Side-chain chemistry of a minibinder against a nucleoside diphosphate kinase regulator

A surface that mixes aromatic and aliphatic side chains with charged groups and exposed loop backbone asks a binder to cover the former without stranding the latter. The site considered here, on the nucleoside diphosphate kinase regulator from Bacillota, posed this problem for a 78-residue helical minibinder. All structures and binding effects came from computation rather than measurement.

Target sequence: MRKEIFITASDKQKLEKLIMEASAYETYKKDNIKKLEEELQKATVVRQEKIPDNVVTMNSHVVLENMETGEKEDYTLVYPHDADVMNNKISIMAPIGTAMLGYQVDDIIEWPVPAGTIKFKILKIVFQPEANGNYEL

Starting binder sequence: SIREKLRELEERVREFVRRIKRREFSREEAIRFAERTLRMAERLLEEAKRAGNLTAELRVELIIFQIKYNLHRFLEEN

Folding the sequences together gives this model.
Amino acid sequence: MRKEIFITASDKQKLEKLIMEASAYETYKKDNIKKLEEELQKATVVRQEKIPDNVVTMNSHVVLENMETGEKEDYTLVYPHDADVMNNKISIMAPIGTAMLGYQVDDIIEWPVPAGTIKFKILKIVFQPEANGNYEL
Amino acid sequence: SIREKLRELEERVREFVRRIKRREFSREEAIRFAERTLRMAERLLEEAKRAGNLTAELRVELIIFQIKYNLHRFLEEN
Repeated sequence: MRKEIFITASDKQKLEKLIMEASAYETYKKDNIKKLEEELQKATVVRQEKIPDNVVTMNSHVVLENMETGEKEDYTLVYPHDADVMNNKISIMAPIGTAMLGYQVDDIIEWPVPAGTIKFKILKIVFQPEANGNYEL
Repeated sequence: SIREKLRELEERVREFVRRIKRREFSREEAIRFAERTLRMAERLLEEAKRAGNLTAELRVELIIFQIKYNLHRFLEEN
């Protein structure tokens, strides 16, 4: 059964625009773009002032547990222009970014790679812009 | 090793982004740098797949995205 995910109205609007302009992101696989679009259409829209503080939103800093190795990894979910692999700022247009948006702490997400699938557990959100009153990200 | 090659690739991406920000590339130089880096990334991706190293596959795919996105933005602006 599909897990219910949540997104702010602001993030949904920005992401829909990004998808429409996706010609700049021709390097993404079409399936990844379709998956993000499907997630946005299915997501429960919540006003940014009312989104639960345990939901991964855009620009959230999260800690994931790799369920195969037990290792913990920090990521910040960002728009593509802010991506920085060296500092673990991961684009929403990358598969891991798409997989985590809208999920909650303790959810298990799957991250596809060419040779298989990695399962991650969302352990905590270190920083969520909305929980700190920042609605302009 | 895969780990060593991954570090080298990450360092190249860092340099690519730095040189873009400092405006140290012509269009042709940026394309050549990115294309060489992408070839390195594609070879490492194949190596990671054969080794069953899913975490390395992940890192390489993120690197490929970062190179392609930054090259695209650079070419639009220059």

The binder initially engaged mainly through helix 3, where Leu58 lay against target Trp111 and Phe120, and Leu62 against target Val85 and Ile90. Helices 1 and 2 touched the target's loops at Met86 and Pro114, respectively. Each trial mutated the best design so far, termed the reference.

One would expect the first variant, L58V/F65I/Q66R, to bind far more weakly than the reference. Besides shortening Leu58, it replaced Phe65, which had met target Tyr28, Ser91 and Met93, and Gln66, which had hydrogen-bonded to the backbone of target Val85. No reliable pose emerged, and the loss could not be assigned to any one mutation.

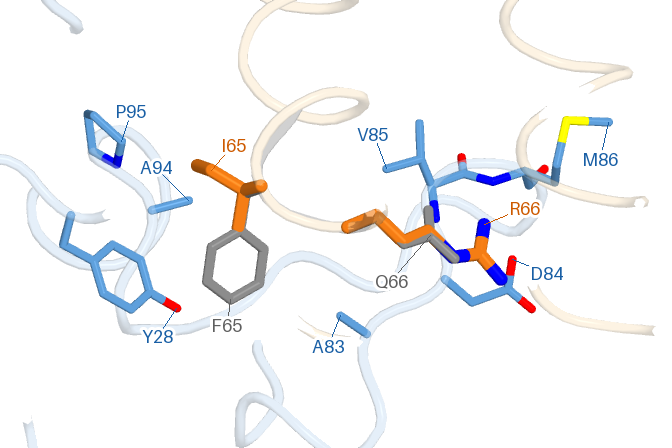
F65I and Q66R, laid onto the earlier pose, with old side chains gray, new ones orange and target residues, including Tyr28 and Val85, blue. Throughout, dashed lines are the polar contacts of just the one model drawn; the text goes by what most predictions agree on, which may be fewer bonds.

The interface of L58W was predicted to be worse than that of the reference. Leucine had rested on the target's strand residues Trp111 and Phe120, whereas the tryptophan variant could not be placed with confidence. The larger indole may have crowded this aromatic patch.

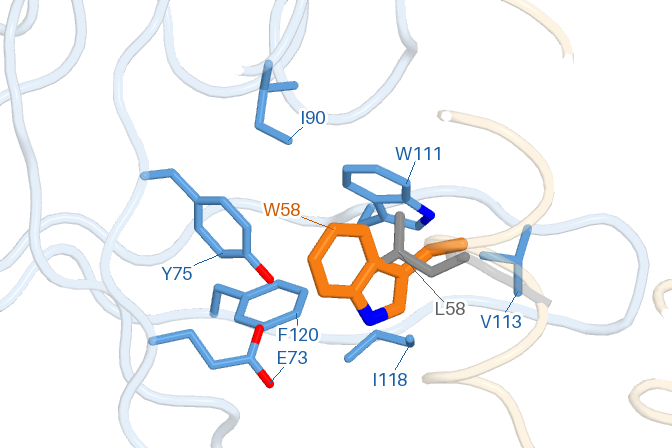
L58W beside target Trp111, Ile118 and Phe120.

Computed ranking placed R59Y below the reference. In helix 3, arginine had hydrogen-bonded to target Asn88 and the backbone of Val85. The variant's pose was uncertain, but a rigid phenol probably could not reproduce the bonds of a flexible side chain with several donors.

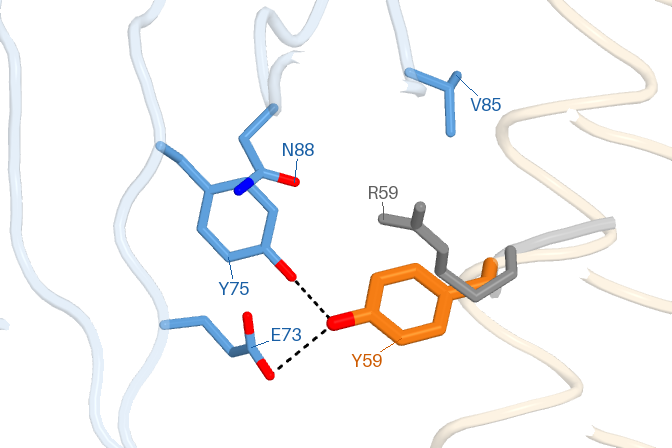
R59Y near target Val85 and Asn88.

The I63L variant was expected to bind about as tightly as the reference. Leucine in helix 3 settled against target Val85, which isoleucine had only grazed, and binder Glu61 gained a salt bridge to target Lys29. Binder Glu10 lost contact with target Met86, however, perhaps offsetting these gains. The starting design remained the reference.

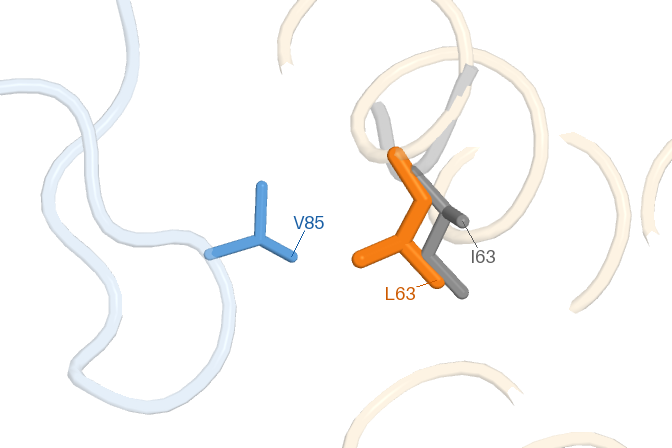
I63L beside target Val85.

For T55M, the predicted interface was better than that of the reference, and the mutation was carried forward. Threonine in helix 3 had scarcely reached target Asn66 and Ile118, while methionine lay against Glu73, Ile118 and Phe120 on the target's strands. Its longer, flexible side chain probably covered nonpolar surface that threonine left open.

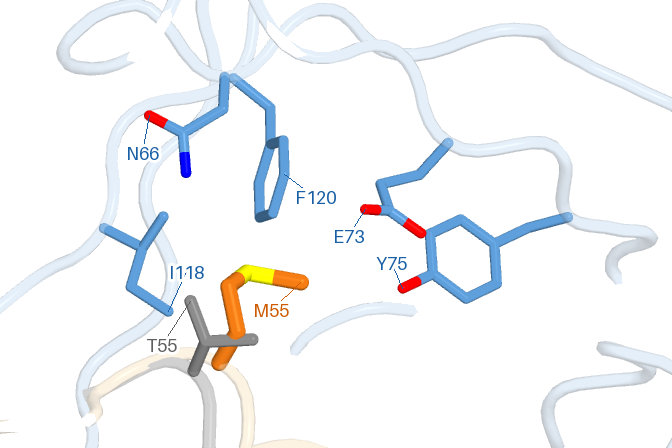
T55M with target Glu73, Ile118 and Phe120.

Modelling put E11S roughly level with the new reference, and it was not retained. Glutamate in helix 1 had leaned on target Met86, which serine hardly touched, suggesting that this contact contributed little.

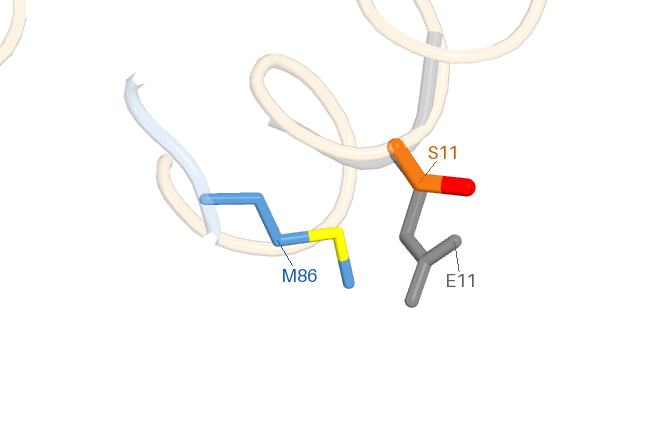
E11S near target Met86.

One would expect L54K/I63Y/H72Q to bind more tightly than the reference, and all three helix 3 mutations were kept. Lys54 preserved leucine's contacts with target Val113, Ala115 and Ile118, adding a salt bridge to Glu68 and a hydrogen bond to the Thr117 backbone. Lysine plausibly suited this spot because its hydrocarbon stem could pack while its amine reached polar partners. Binder Tyr63 rested on target Val85, and Gln72 retained contact with target Tyr25 while hydrogen-bonding to Thr27. Helix 1 lost some contacts, including a salt bridge from Arg14 to target Asp84. The trial did not separate the three contributions.

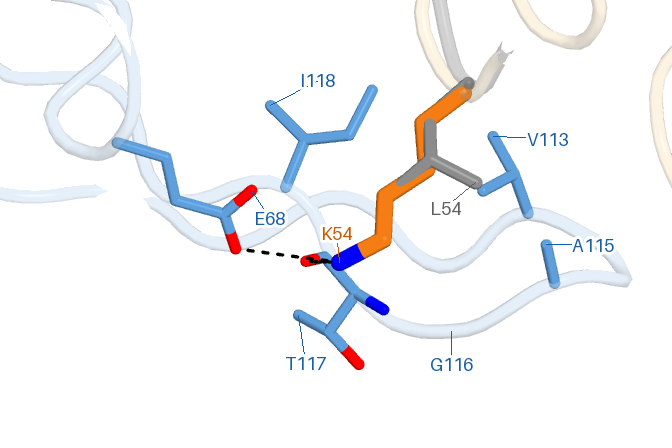
L54K among target Glu68, Val113, Thr117 and Ile118.

The interface of E11S/L62D/Y63E was predicted to be far worse than that of the reference. No dependable pose was found. Carboxylates replaced Leu62 and Tyr63, both of which had covered target Val85, and burying charge against such a surface is costly. Since E11S alone had been neutral earlier, these two mutations were the likelier cause.

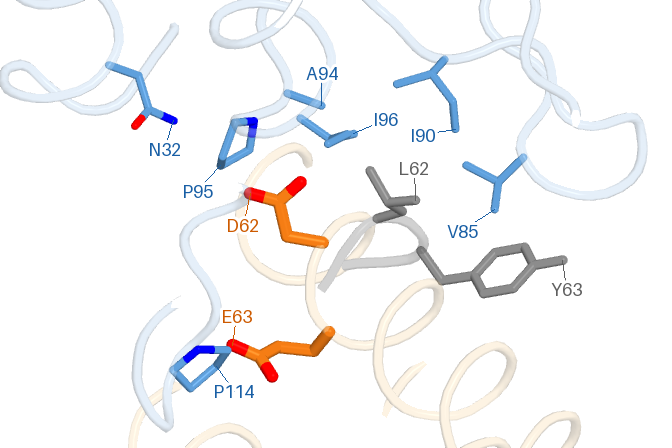
L62D and Y63E near target Val85 and Ile90.

Computation also placed L58S/L62Y/Q66W far below the reference. It altered both leucines facing the target's hydrophobic patch and removed the glutamine that bonded to the backbone of target Val85. Crowding by two aromatic rings or loss of that bond could have been responsible, but the variant gave no trustworthy pose to distinguish them.

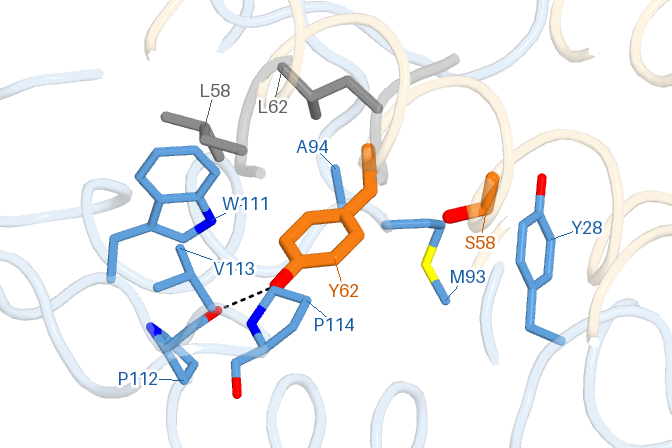
L62Y and L58S near target Met93, Trp111 and Val113.

The E76D variant was expected to bind about as tightly as the reference, which stayed unchanged. Near the end of helix 3, aspartate kept both the packing and the hydrogen bond that glutamate had made with target Tyr25, so the shorter reach apparently sufficed.

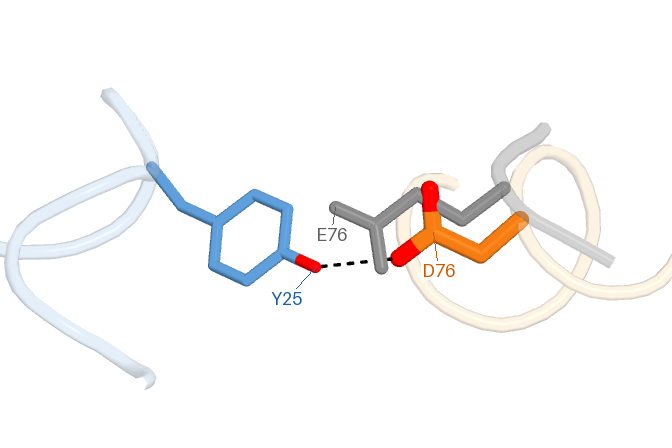
E76D beside target Tyr25.

For E76Q, the modelled interface was likewise about equal to that of the reference, and the mutation was set aside. The neutral amide made the same contacts with target Tyr25, implying that a negative charge was unnecessary here.

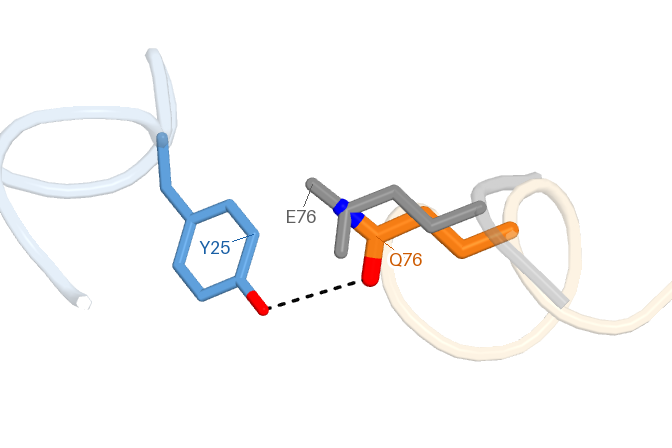
E76Q beside target Tyr25.

The calculations ranked R14S about level with the reference, so arginine stayed. Serine gave up most of the contact between this helix 1 position and target Met86, while binder Tyr63 gained a hydrogen bond to that residue's backbone. The changes may have balanced, or both may have been minor.

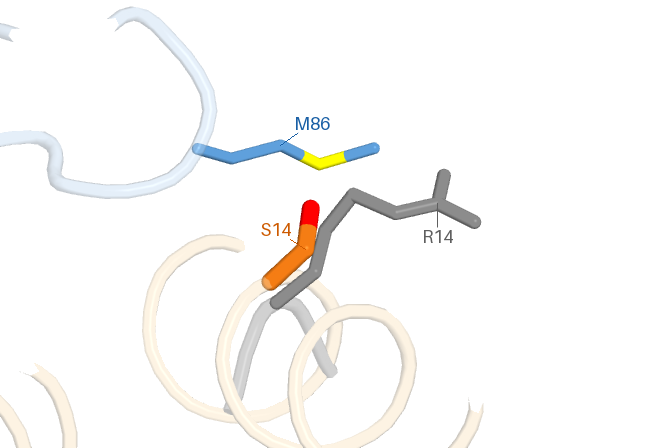
R14S near target Met86.

One would expect L62E to bind far more weakly than the reference. Leucine had lain against target Val85 and Ile90, and with glutamate the binder had no well-defined placement. This single mutation supported the inference that position 62 faced a nonpolar environment intolerant of a carboxylate, consistent with the earlier variant containing L62D.

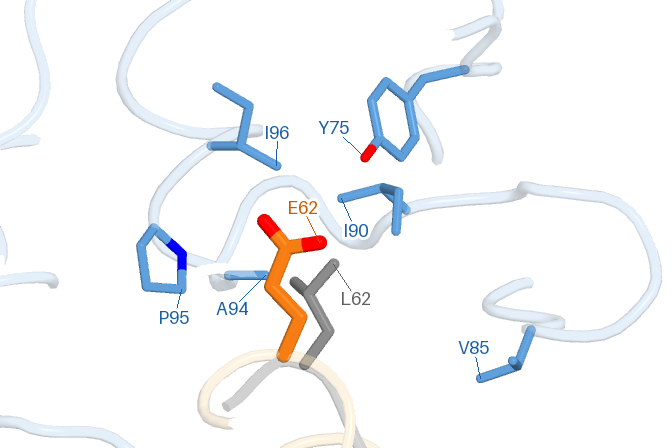
L62E among target Val85, Ile90 and Ile96.

The interface of L58G was predicted to be better than that of the reference, and glycine was adopted. Leucine had contacted target Ile96, Trp111, Ile118 and Phe120, whereas glycine only brushed Trp111 and Val113. However, binder Leu62 now reached target Trp111, and binder Glu61 gained a salt bridge to target Lys29 and contact with Pro114. Binder Lys49 and Phe65 lost touch with target Ala115 and Met93, respectively. Although glycine usually destabilizes helices, removing the side chain may have let its neighbours seat more favorably. That reading fitted the setback with tryptophan; valine and serine had appeared only alongside other mutations.

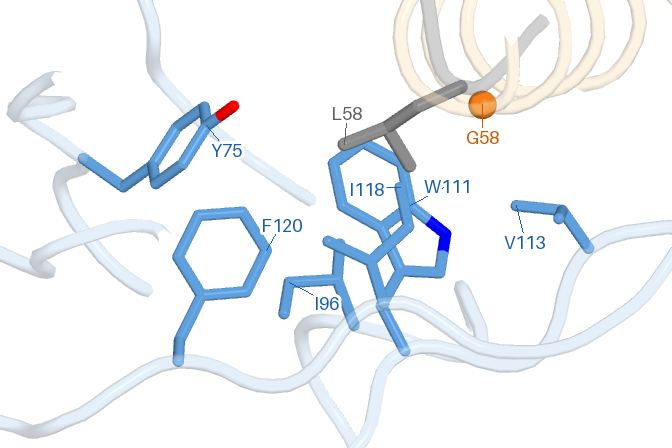
L58G facing target Ile96, Trp111, Val113 and Phe120.

Modelling left L45Q roughly level with this reference, and it was not kept. Glutamine in helix 2 largely lost leucine's contact with target Pro114, and binder Lys49 and Glu61 also drew away from the proline. This packing therefore seemed to matter little.

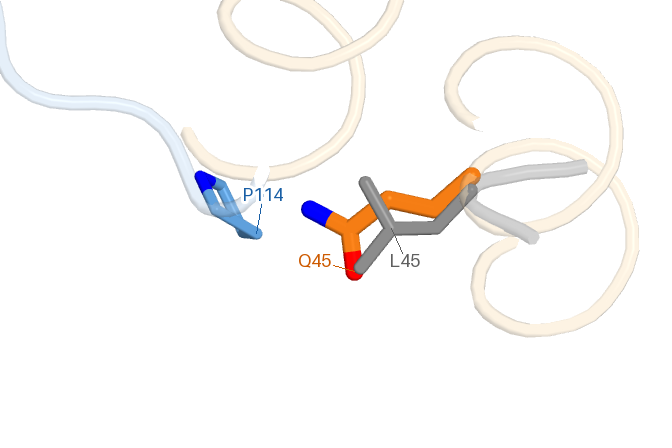
L45Q near target Pro114.

The K49M variant was expected to bind about as tightly as the reference, so lysine remained. Both side chains reached from helix 2 to target Pro114, suggesting that the contact did not depend on charge.

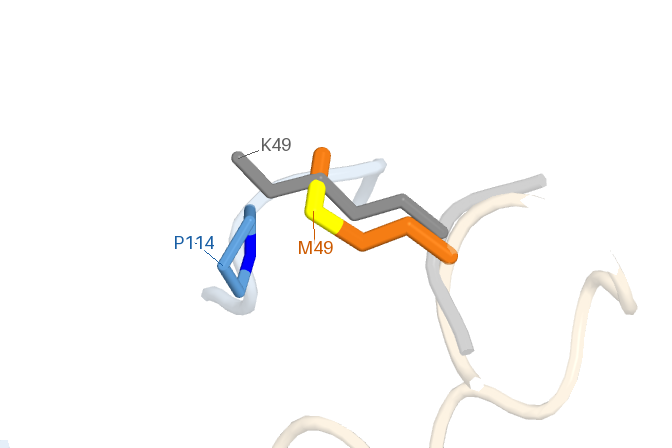
K49M beside target Pro114.

For F65M, the predicted interface was better than that of the reference, which it replaced. By this stage Phe65 lay against target Lys29, Ala94 and Pro95, whereas methionine met Met93 and Ala94. Farther along helix 3, Tyr69 and Arg73 gained contact with target Tyr25, and Gln72 hydrogen-bonded to the backbone of target Ala24. A flexible, unbranched chain may have fitted the loop better than a rigid ring, letting this end of the helix settle. The earlier branched isoleucine had not been tested alone.

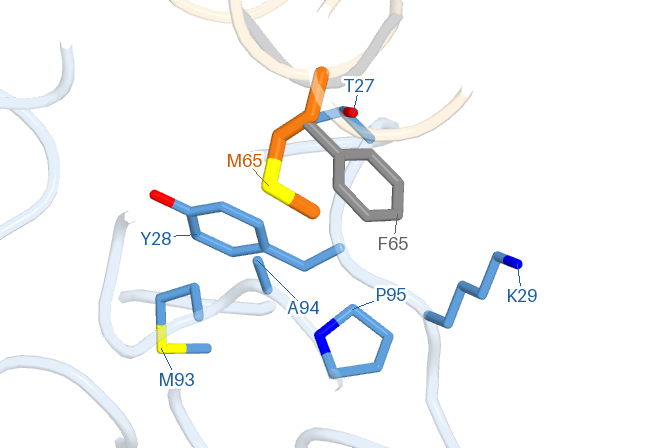
F65M among target Lys29, Met93, Ala94 and Pro95.

Computed ranking placed E10Q about level with the reference, and it was not adopted. Glutamine in helix 1 rested on target Met86 as glutamate had, so the charge appeared dispensable.

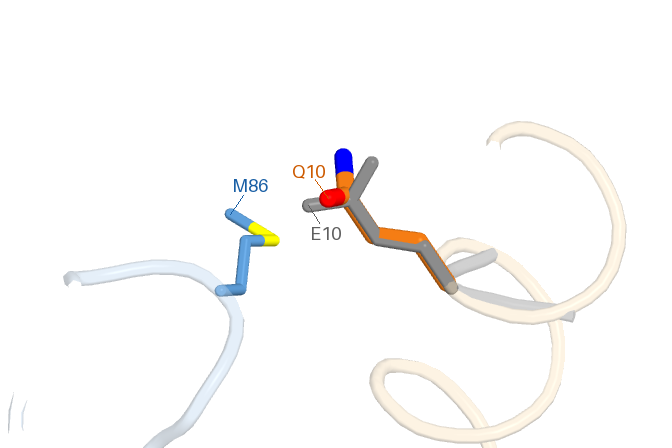
E10Q beside target Met86.

The best design overall carried L54K/T55M/L58G/I63Y/F65M/H72Q. It was predicted to be far better than the starting design, and its interface was modelled with confidence.

Final binder sequence: SIREKLRELEERVREFVRRIKRREFSREEAIRFAERTLRMAERLLEEAKRAGNKMAEGRVELYIMQIKYNLQRFLEEN

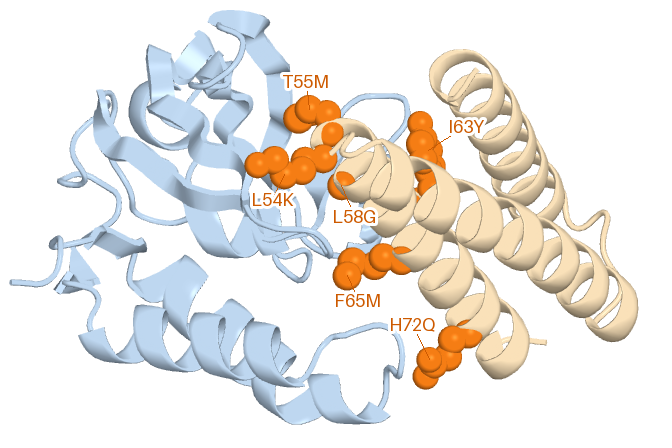
The final complex, with the target pale blue, the binder pale orange and side chains that differ from the start as orange spheres.

Taken together, the predictions favored an interface carried by binder helix 3. Its nonpolar contacts called for leucine at 62 against target Val85, Ile90 and Trp111, methionine at 55 against target Ile118 and Phe120, and methionine at 65 against target Met93 and Ala94, with glycine leaving room at 58. Around these, the favored design held polar links from binder Arg59 to target Asn88, from binder Lys54 and Glu61 to target Glu68 and Lys29, and from binder Glu57, Gln66 and Gln72 to the target backbone, although among these only Arg59 was tested alone. Binder positions 10, 11, 14, 45, 49 and 76 tolerated the single mutations tried without gaining from them. The predictions argued against tryptophan's bulk at 58, against exchanging Arg59 for tyrosine and, most strongly, against a negative charge at 62.